# A nanobody against a Pseudo-nitzschia Arf-GAP domain protein

The binder covered a helix and the neighbouring strands and loops of an Arf-GAP domain-containing protein from Pseudo-nitzschia. This surface combined a hydrophobic patch of tryptophan and methionine with exposed arginines and a polar loop.

Target sequence: MMEMQCTENPATLRKVSRELEELRHQDSISRCGTHSDGMPFPRSCRKLLQSIPGNSKCVDCDNRNPDWASVTYGVLMCTVCAGRHRSYGVATSRVRSISMDSWSHSQVLTMLEGGNEQLQHFYNRHDMGKKSKFFDQRYYTKAARFYRTNMESHVAMIGRIGQWMGRAESRRVATRKIIKDKYHTRSPATSQQQHVRGVPVRC

Starting nanobody (VHH, 115 residues): QVQLQESGGGLVQPGGSLRLSCAASGSLASFPMAGWYRQPPGKQREWVATILSDGKKGYADSVKGRFAISRDNAKNTVYLQMNDLKPEDTAVYYCNANKSDRESWGQGTQVTVSS

The predicted pose of the binder on its target:
């Protein structure tokens, strides 16, 4: 049985939580106009990010020490794969440099809630692993769209809860939300959101 | 926002060389990533080469060893030296620069490799 093991000791989480709150504050200040730049990826968040399972190697090619990100999937990539992701277009993958770009609260939170191993396991479960004939097209699939849509919803929910309490607590919160949504539907159309949220077909 | 303009494309025989230039209207040094992309006839745009602001470089497998990317920050220009050109290198070549949510593309320059 595999268990997600990430070192989230209390001192580290305290520093990360403080850095996330600073980002939230800066985001609200920067809403004047289009200029929100100036906040680097926070130092303690970056240290925790590097410890997340799978993040020591590029998600796509296993090249060491990835320093580029897709904020769409919450994953780390090497320079080569980051360049390739830019050719996919921003609707499919949004690329950022950990060291050279500015970062918002939701973008950093996406990285802390994601992880390379998490996406790789998802693709393996959908027959899009490295040995699959569908591997080269994996980001253009309905499964990839589901993953990025689910990630966006998850991060939005977790970001509203207040102080971030680590990845494990985020998973517990998400589980309780799913259970509540099953039992608190207001109409037949609302209960069918599970059906639509699976792998929706765009018209 | 930075405006990009490619130049240096043209018709060349197989085995020949070309040097593409991408001139920027502003400071390229502040962009963490700049790069070259190409769109072959009837195909999707594909990545060719990347240069980071710290000088790190990356190349697609199909061009590695034949193409060299470089930048001149004083001239706000990114270059692509293309050697040992092959017919499959025929494409419109685009320059790209990116910082955070700001992305710029040039209009492209045609490269045709034909005998």
């Amino acid at each position: 049985m595999m268990e997600m093991q990430c070192t989230e000791n209390p001192a580290t989480l305290r520093k990360v939580s403080r850095e996330l709150e600073e980002l939230r504050h800066q985001d609200s200040i920067s809403r004047c106009g289009t200029h929100s730049d100036g906040m680097p990826f926070p130092r303690s968040c970056r240290k925790l990010l590097q410890s997340i399972p799978g993040n020591s190697k590029c998600v796509d090619c296993d090249n060491r020490n990835p320093d580029w990100a897709s904020v769409t999937y919450g994953v780390l990539m090497c320079t080569v794969c980051a360049g390739r992701h830019r050719s996919y277009g921003v609707a499919t993958s949004r690329v950022r440099s950990i060291s050279m770009d500015s970062w918002s609260h939701s973008q950093v939170l996406t990285m802390l809630e994601g992880g390379n191993e998490q996406l790789q396991h998802f693709y393996n479960r959908h027959d899009m692993g490295k040995k699959s004939k569908f591997f080269d097209q994996r980001y253009y699939t309905k499964a990839a769209r589901f993953y990025r849509t689910n990630m966006e919803s998850h991060v939005a929910m977790i970001g509203r809860i207040g102080q971030w309490m680590g990845r494990a607590e985020s998973r517990r919160v998400a589980t309780r939300k799913i259970i509540k949504d099953k039992y608190h539907t207001r109409s037949p159309a609302t209960s069918q959101q599970q059906h639509v949220r699976g792998v929706p077909v765009r018209c | 926002q930075v405006q990009l303009q490619e130049s240096g494309g043209g018709l060349v025989q197989p085995g020949g060389s070309l040097r593409l230039s991408c001139a920027a209207s502003g400071s390229l040094a502040s962009f963490p990533m700049a790069g070259w992309y190409r769109q072959p006839p009837g195909k999707q745009r594909e990545w060719v080469a990347t240069i980071l602001s710290d000088g790190k470089k990356g190349y697609a497998d199909s061009v590695k060893g034949r193409f060299a990317i470089s930048r001149d920050n004083a001239k706000n220009t990114v270059y692509l030296q293309m050697n040992d050109l092959k017919p499959e290198d025929t494409a419109v070549y685009y320059c790209n620069a990116n910082k955070s949510d700001r992305e710029s593309w040039g209009q492209g320059t045609q490269v045709t490799v034909s005998s």

All structures and binding outcomes were computed from a model of the interface, and none was measured. Numbering runs sequentially along each chain and follows no antibody scheme.

At the start, the binder's framework residues Y37 and W47 lay along the target helix, between V80 and S87. The binder's M33, in CDR1, rested against target W68 and R86, and its P32 and L52 also met the hydrophobic patch. CDR3 supplied hydrogen bonds and salt bridges. Each mutant was made from the best design so far, called the current lead, and compared with it.

## CDR1 and CDR2 at the hydrophobic patch

The first mutant carried A34→L, at a CDR1 position with no steady target contact. As a variant of the starting design, it was predicted to be about as effective a binder. Leucine made no lasting contact either, which probably explained the indifference. The change was not kept.

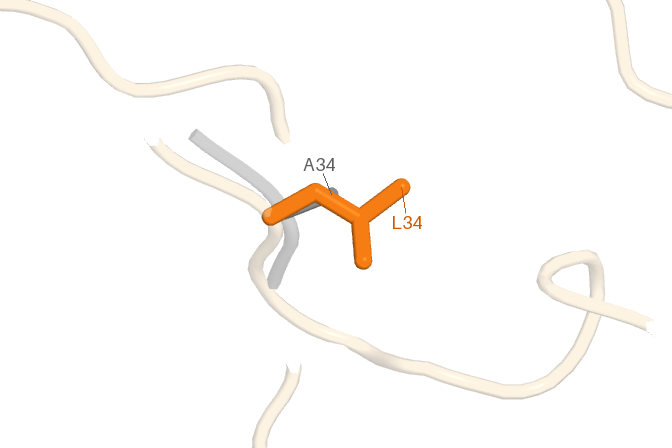
Binder A34→L, with no target residue near enough to draw; close-ups show old side chains in gray, new ones in orange and target residues in blue. Only one of the repeated predictions is pictured each time, with dashes for its possible hydrogen bonds; a bond that most other predictions lack is treated as absent in the text.

P32→F replaced the CDR1 proline that rested on target M100. Introducing it into the binder sharply lowered the predicted affinity. The mutant could not be placed on the target with confidence, so there were no new contacts to read. An aromatic ring may have been too bulky for the space beside M100, or the loop may have lost a useful shape.

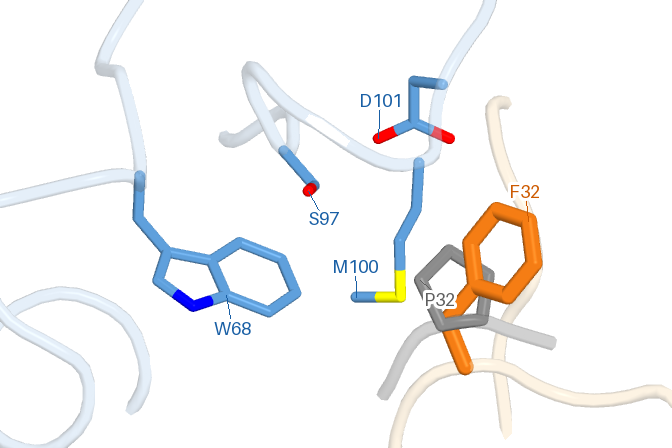
Binder P32→F with target W68, S97, M100 and D101.

Next, P32→G, L52→S and K56→H were examined together. The proline had touched target M100, while in CDR2 the leucine lay against target W68 and T79 and the lysine grazed target D67. Predicted binding was diminished, and no reliable pose emerged. Glycine and serine offer less nonpolar surface to a hydrophobic patch, a plausible cost, but no single change could be blamed.

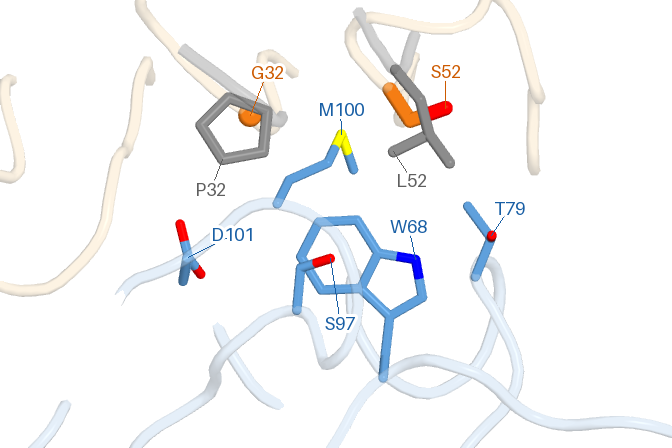
Binder P32→G and L52→S with target W68, T79, S97, M100 and D101.

## CDR3 along the polar loop

G58→A was paired with S100→G. Binder G58, in CDR2, had only brushed target V80. Binder S100 had hydrogen-bonded to target S102 and, through its backbone, to target D101. Predicted binding with the pair improved, and this mutant became the current lead.

The new alanine lightly touched target T79 and V80. The glycine kept the backbone bond but lost the bonds to target S102, and the binder's own D101 lost its salt bridge to target R94. These contacts did not explain the gain, and neither change was tested alone.

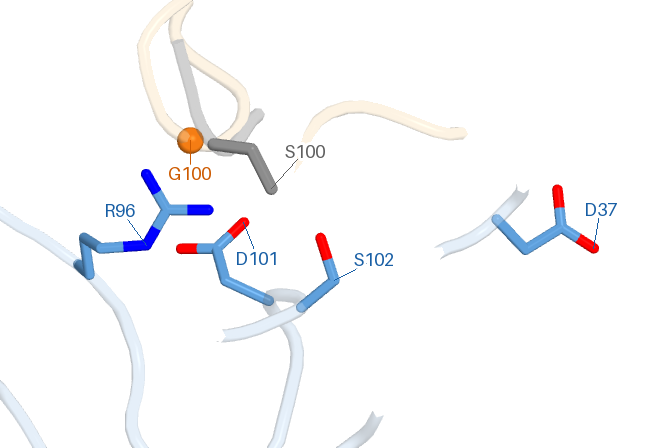
Binder S100→G with target D37, R96, D101 and S102.

N98→Y, G100→E and R102→T all fell in CDR3. Binder N98 had leaned on target R86 and hydrogen-bonded to it, G100 had its backbone bond to target D101, and R102 had no steady partner in this lead. When these changes were made, modelled binding went down.

The tyrosine lay against target R86, V90 and V95 and bonded to the V95 backbone. The glutamate reached target R96 and S102 but sat close to the negative charge of target D101. Other contacts formed nearby, while binder Q44 lost target Y140 and binder W47 lost target R84. Charge repulsion and a looser framework fit may have outweighed the additions.

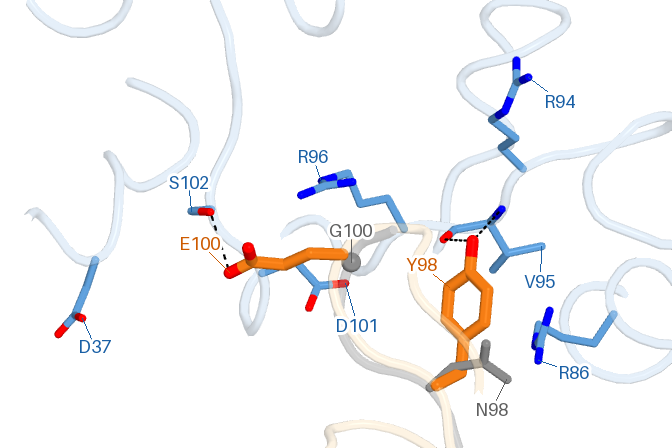
Binder G100→E and N98→Y with target residues including R86, V95, R96, D101 and S102.

Another mutant combined L52→T, N98→W and G100→Q. The leucine had covered target W68 and T79, the asparagine had engaged target R86, and the glycine had bonded to target D101. The predicted outcome, with the current lead as the point of comparison, was a wash.

Threonine kept only target W68, and tryptophan lay on target R86 and V90. Glutamine kept the backbone bond and added hydrogen bonds to target R96 and S102. Elsewhere, binder K56 gained a salt bridge to target D67, while binder Y37 and Q44 lost packing. Gains and losses may have cancelled, and the lead stayed as it was.

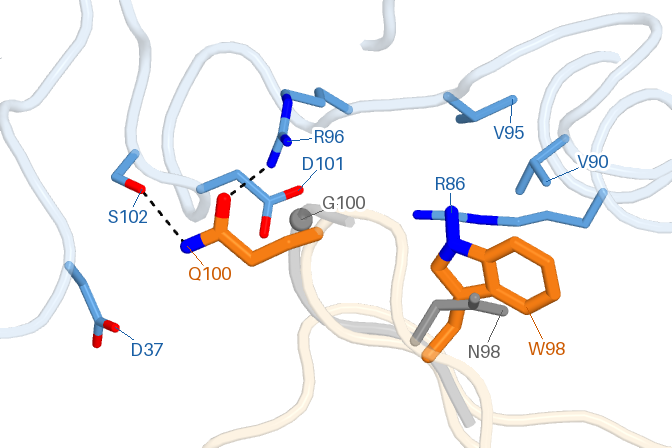
Binder G100→Q and N98→W with target residues including R86, V90, R96, D101 and S102.

## Around target M100 and R86

P32→Q and L52→V altered the binder proline on target M100 and the leucine on target W68 and T79. As a variant of the current lead, this was predicted to be a much weaker binder. Glutamine hydrogen-bonded to target D101 and the M100 backbone, valine touched target W68 and M100 but not T79, and binder Q44 lost target Y140. The new hydrogen bonds may not have repaid the cost of drawing a polar group out of water, though the shorter valine could equally have been responsible.

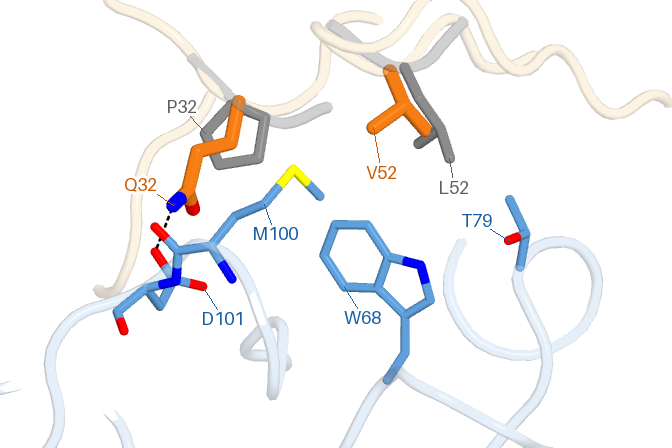
Binder P32→Q and L52→V with target W68, T79, M100 and D101.

P32→K and N98→I replaced the binder's partners for target M100 and R86, respectively. Introducing them greatly lowered the computed affinity and left no trustworthy pose. A charge beside the hydrophobic patch and a β-branched side chain in CDR3 were both possible causes.

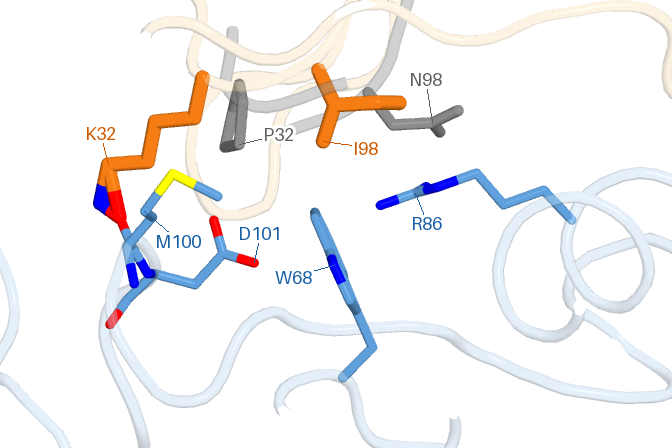
Binder P32→K and N98→I with target W68, R86, M100 and D101.

N98→I was then examined alongside K56→Q and R102→H. In the lead, binder N98 bonded to target R86, K56 just reached target T79, and R102 had no stable contact. Predicted binding was severely diminished, again without a dependable pose. Isoleucine was common to this mutant and the previous one, which made it a suspect, although it was never isolated.

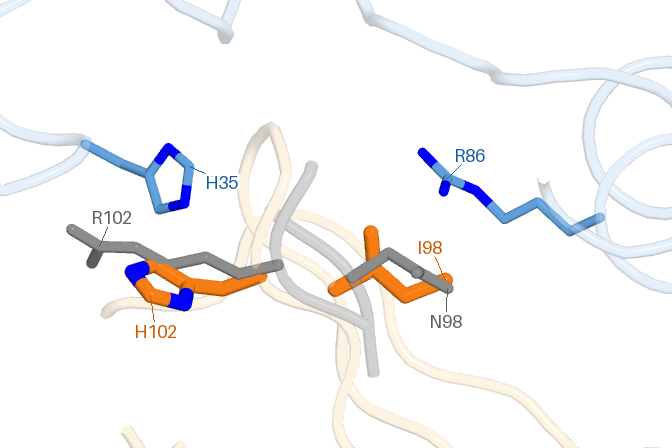
Binder N98→I and R102→H with target H35 and R86.

N98→A, made alone, trimmed the binder side chain that had both touched and hydrogen-bonded to target R86. Predicted binding with this change improved greatly, and the mutant became the current lead. Alanine still touched R86, and binder E103 now formed a salt bridge with that arginine. Removing the amide probably let R86 trade a neutral partner for a charged one. Small size was not a strict requirement, since tryptophan had been tolerated here in combination with other changes.

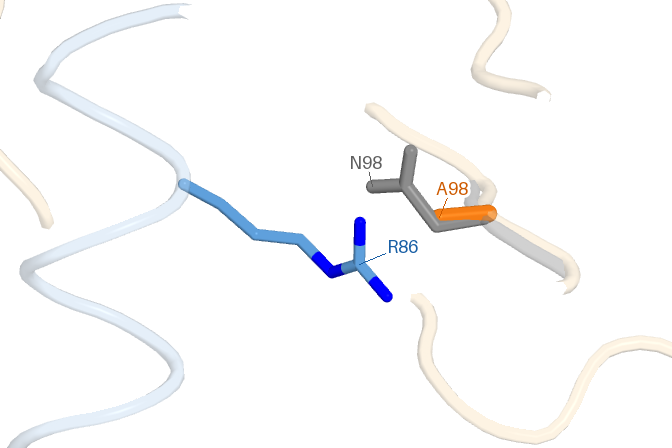
Binder N98→A with target R86.

T50→I, A58→D and E103→R came next. Binder T50 had skimmed target T79 and G83, and binder A58 had skimmed target T79 and V80. Binder E103 held the salt bridge to target R86 and touched target V90. With these changes made, expected binding went far down, and the binder's placement became uncertain. Facing R86 with another arginine was a likely cause, though the larger CDR2 side chains might also have crowded the helix.

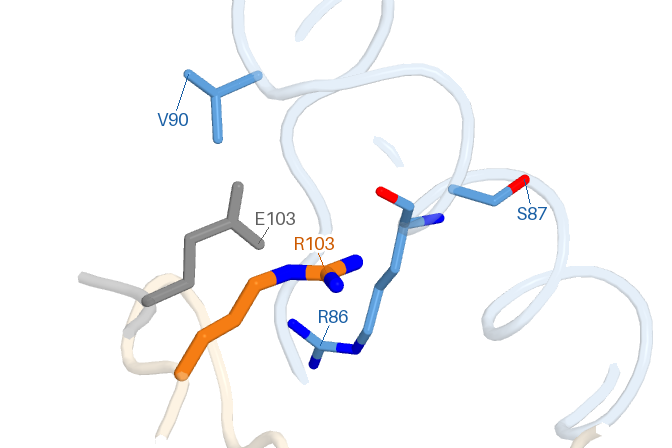
Binder E103→R with target R86, S87 and V90.

## The CDR1 edge

P32→I exchanged the binder proline on target M100 for another aliphatic residue. Against the current lead, the predicted outcome was neither a gain nor a loss. Isoleucine kept the M100 contact and also touched target D101, suggesting that a modest nonpolar side chain could stand in for the proline ring. The lead retained proline.

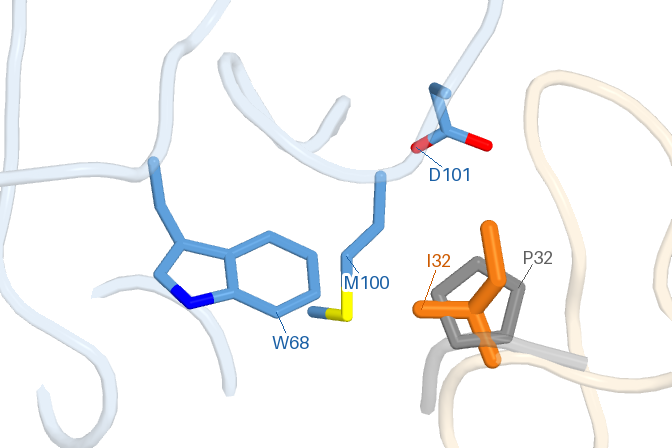
Binder P32→I with target W68, M100 and D101.

F31→Y added a hydroxyl to a CDR1 residue with no lasting target contact. This variant was modelled as about equal to the current lead in binding and was not carried forward. Tyrosine found no steady partner on the target either, so the hydroxyl probably had little to act on.

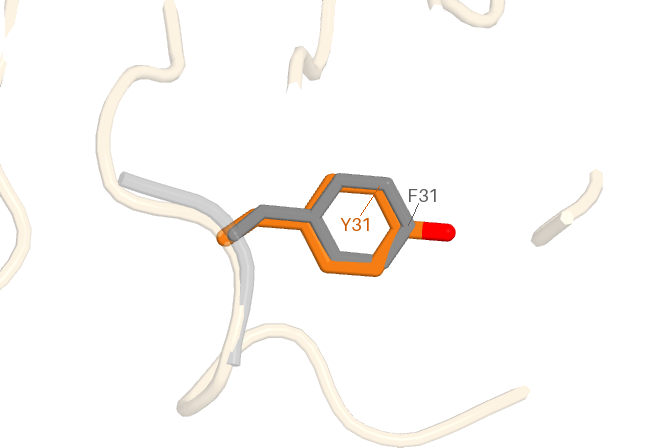
Binder F31→Y, with no target residue close enough to show.

P32→K, now on its own, put lysine in place of the binder proline that met target M100. Introducing it lowered the predicted affinity. Lysine still lay against M100, so loss of that contact was not the explanation. Beside the isoleucine result, this suggested that a long, charged side chain suited the patch less well than a compact nonpolar one.

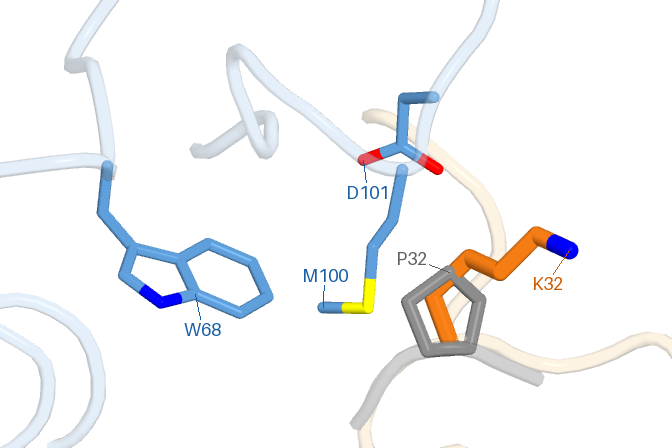
Binder P32→K with target W68, M100 and D101.

## CDR3 charges and the target arginines

Here D101→Y was examined, replacing the binder aspartate that formed a salt bridge with target R96. Computed binding was greatly diminished. Tyrosine lay against target R94 instead, binder A58 settled onto target V80, and binder Q44 lost target Y140. The new packing apparently could not replace the charge pair.

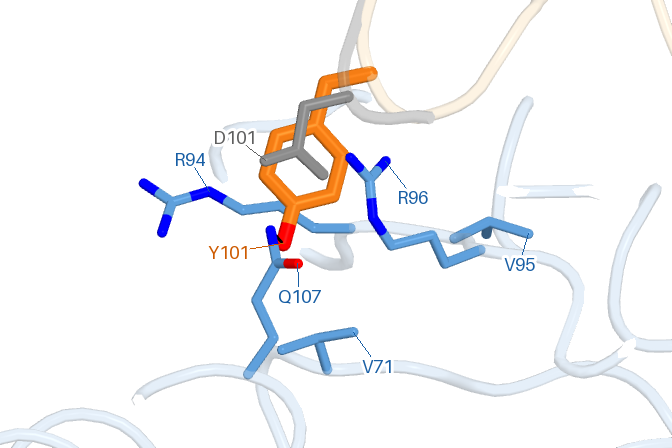
Binder D101→Y with target V71, R94, V95, R96 and Q107.

A34→L, K57→L and R102→D changed a residue in each CDR, none of them in steady contact with the target. Predicted binding with this set improved, and it became the current lead. The new residues made no steady contacts either, so the contacts offered no explanation. Lowering the binder's net charge may have suited an arginine-rich site. A34→L alone had been neutral in the starting design, but the contributions here were not separated.

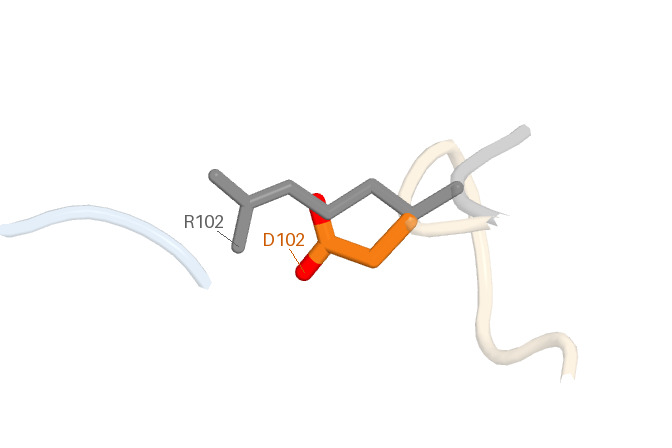
Binder R102→D, with no target residue within drawing range.

S53→D, A98→E and D101→G were made together. Binder S53 had brushed target M100, A98 had rested on target R86, and the binder's D101 had paired with target R96. When these changes were made, predicted binding fell steeply, and no pose could be trusted. Losing the aspartate fitted the earlier D101→Y result, and a glutamate at 98 might also have repelled binder E103.

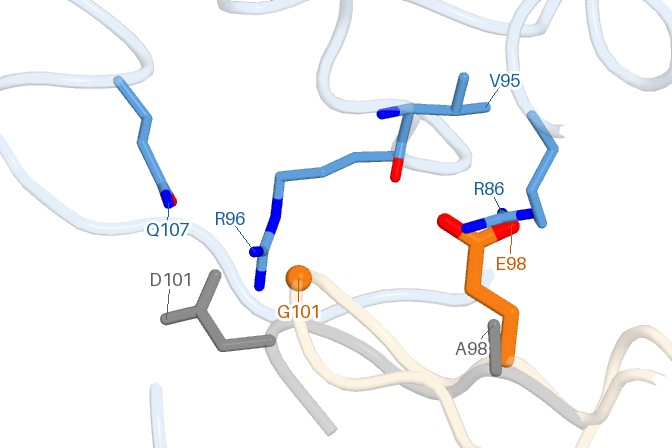
Binder A98→E and D101→G, laid onto the earlier design's pose, with target R86, V95, R96 and Q107.

## The whole interface

The best design carried A34→L, K57→L, G58→A, N98→A, S100→G and R102→D. It was predicted to bind far better than the starting nanobody, with a confidently modelled interface.

Final sequence: QVQLQESGGGLVQPGGSLRLSCAASGSLASFPMLGWYRQPPGKQREWVATILSDGKLAYADSVKGRFAISRDNAKNTVYLQMNDLKPEDTAVYYCNAAKGDDESWGQGTQVTVSS

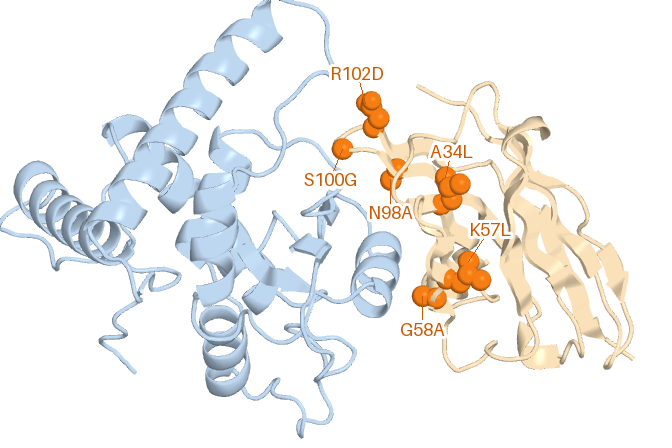
The final complex, with the target in pale blue, the binder in pale orange and side chains that differ from the start as orange spheres.

The predictions favored nonpolar cover for the hydrophobic patch, with binder M33 and L52 on target W68 and proline or isoleucine at binder position 32 on target M100. Binder Y37 and W47 lay along the helix, binder R45 bonded to the backbone of target S87, and binder Q44 touched target Y140, although these framework residues were never varied. Binder K56 added a hydrogen bond to target T79.

In CDR3, the predictions favored acidic side chains facing the target arginines: binder D101 for R96, and binder E103 for R86, with alanine at 98 apparently making way for that pairing. Glycine was enough at binder position 100, where the backbone made the contact. Phenylalanine or lysine at binder position 32 was disfavored, as was every mutant that removed either of those acids. Extra hydrogen bonds were a poor guide to predicted affinity, and the largest gain came when one gave way to a salt bridge.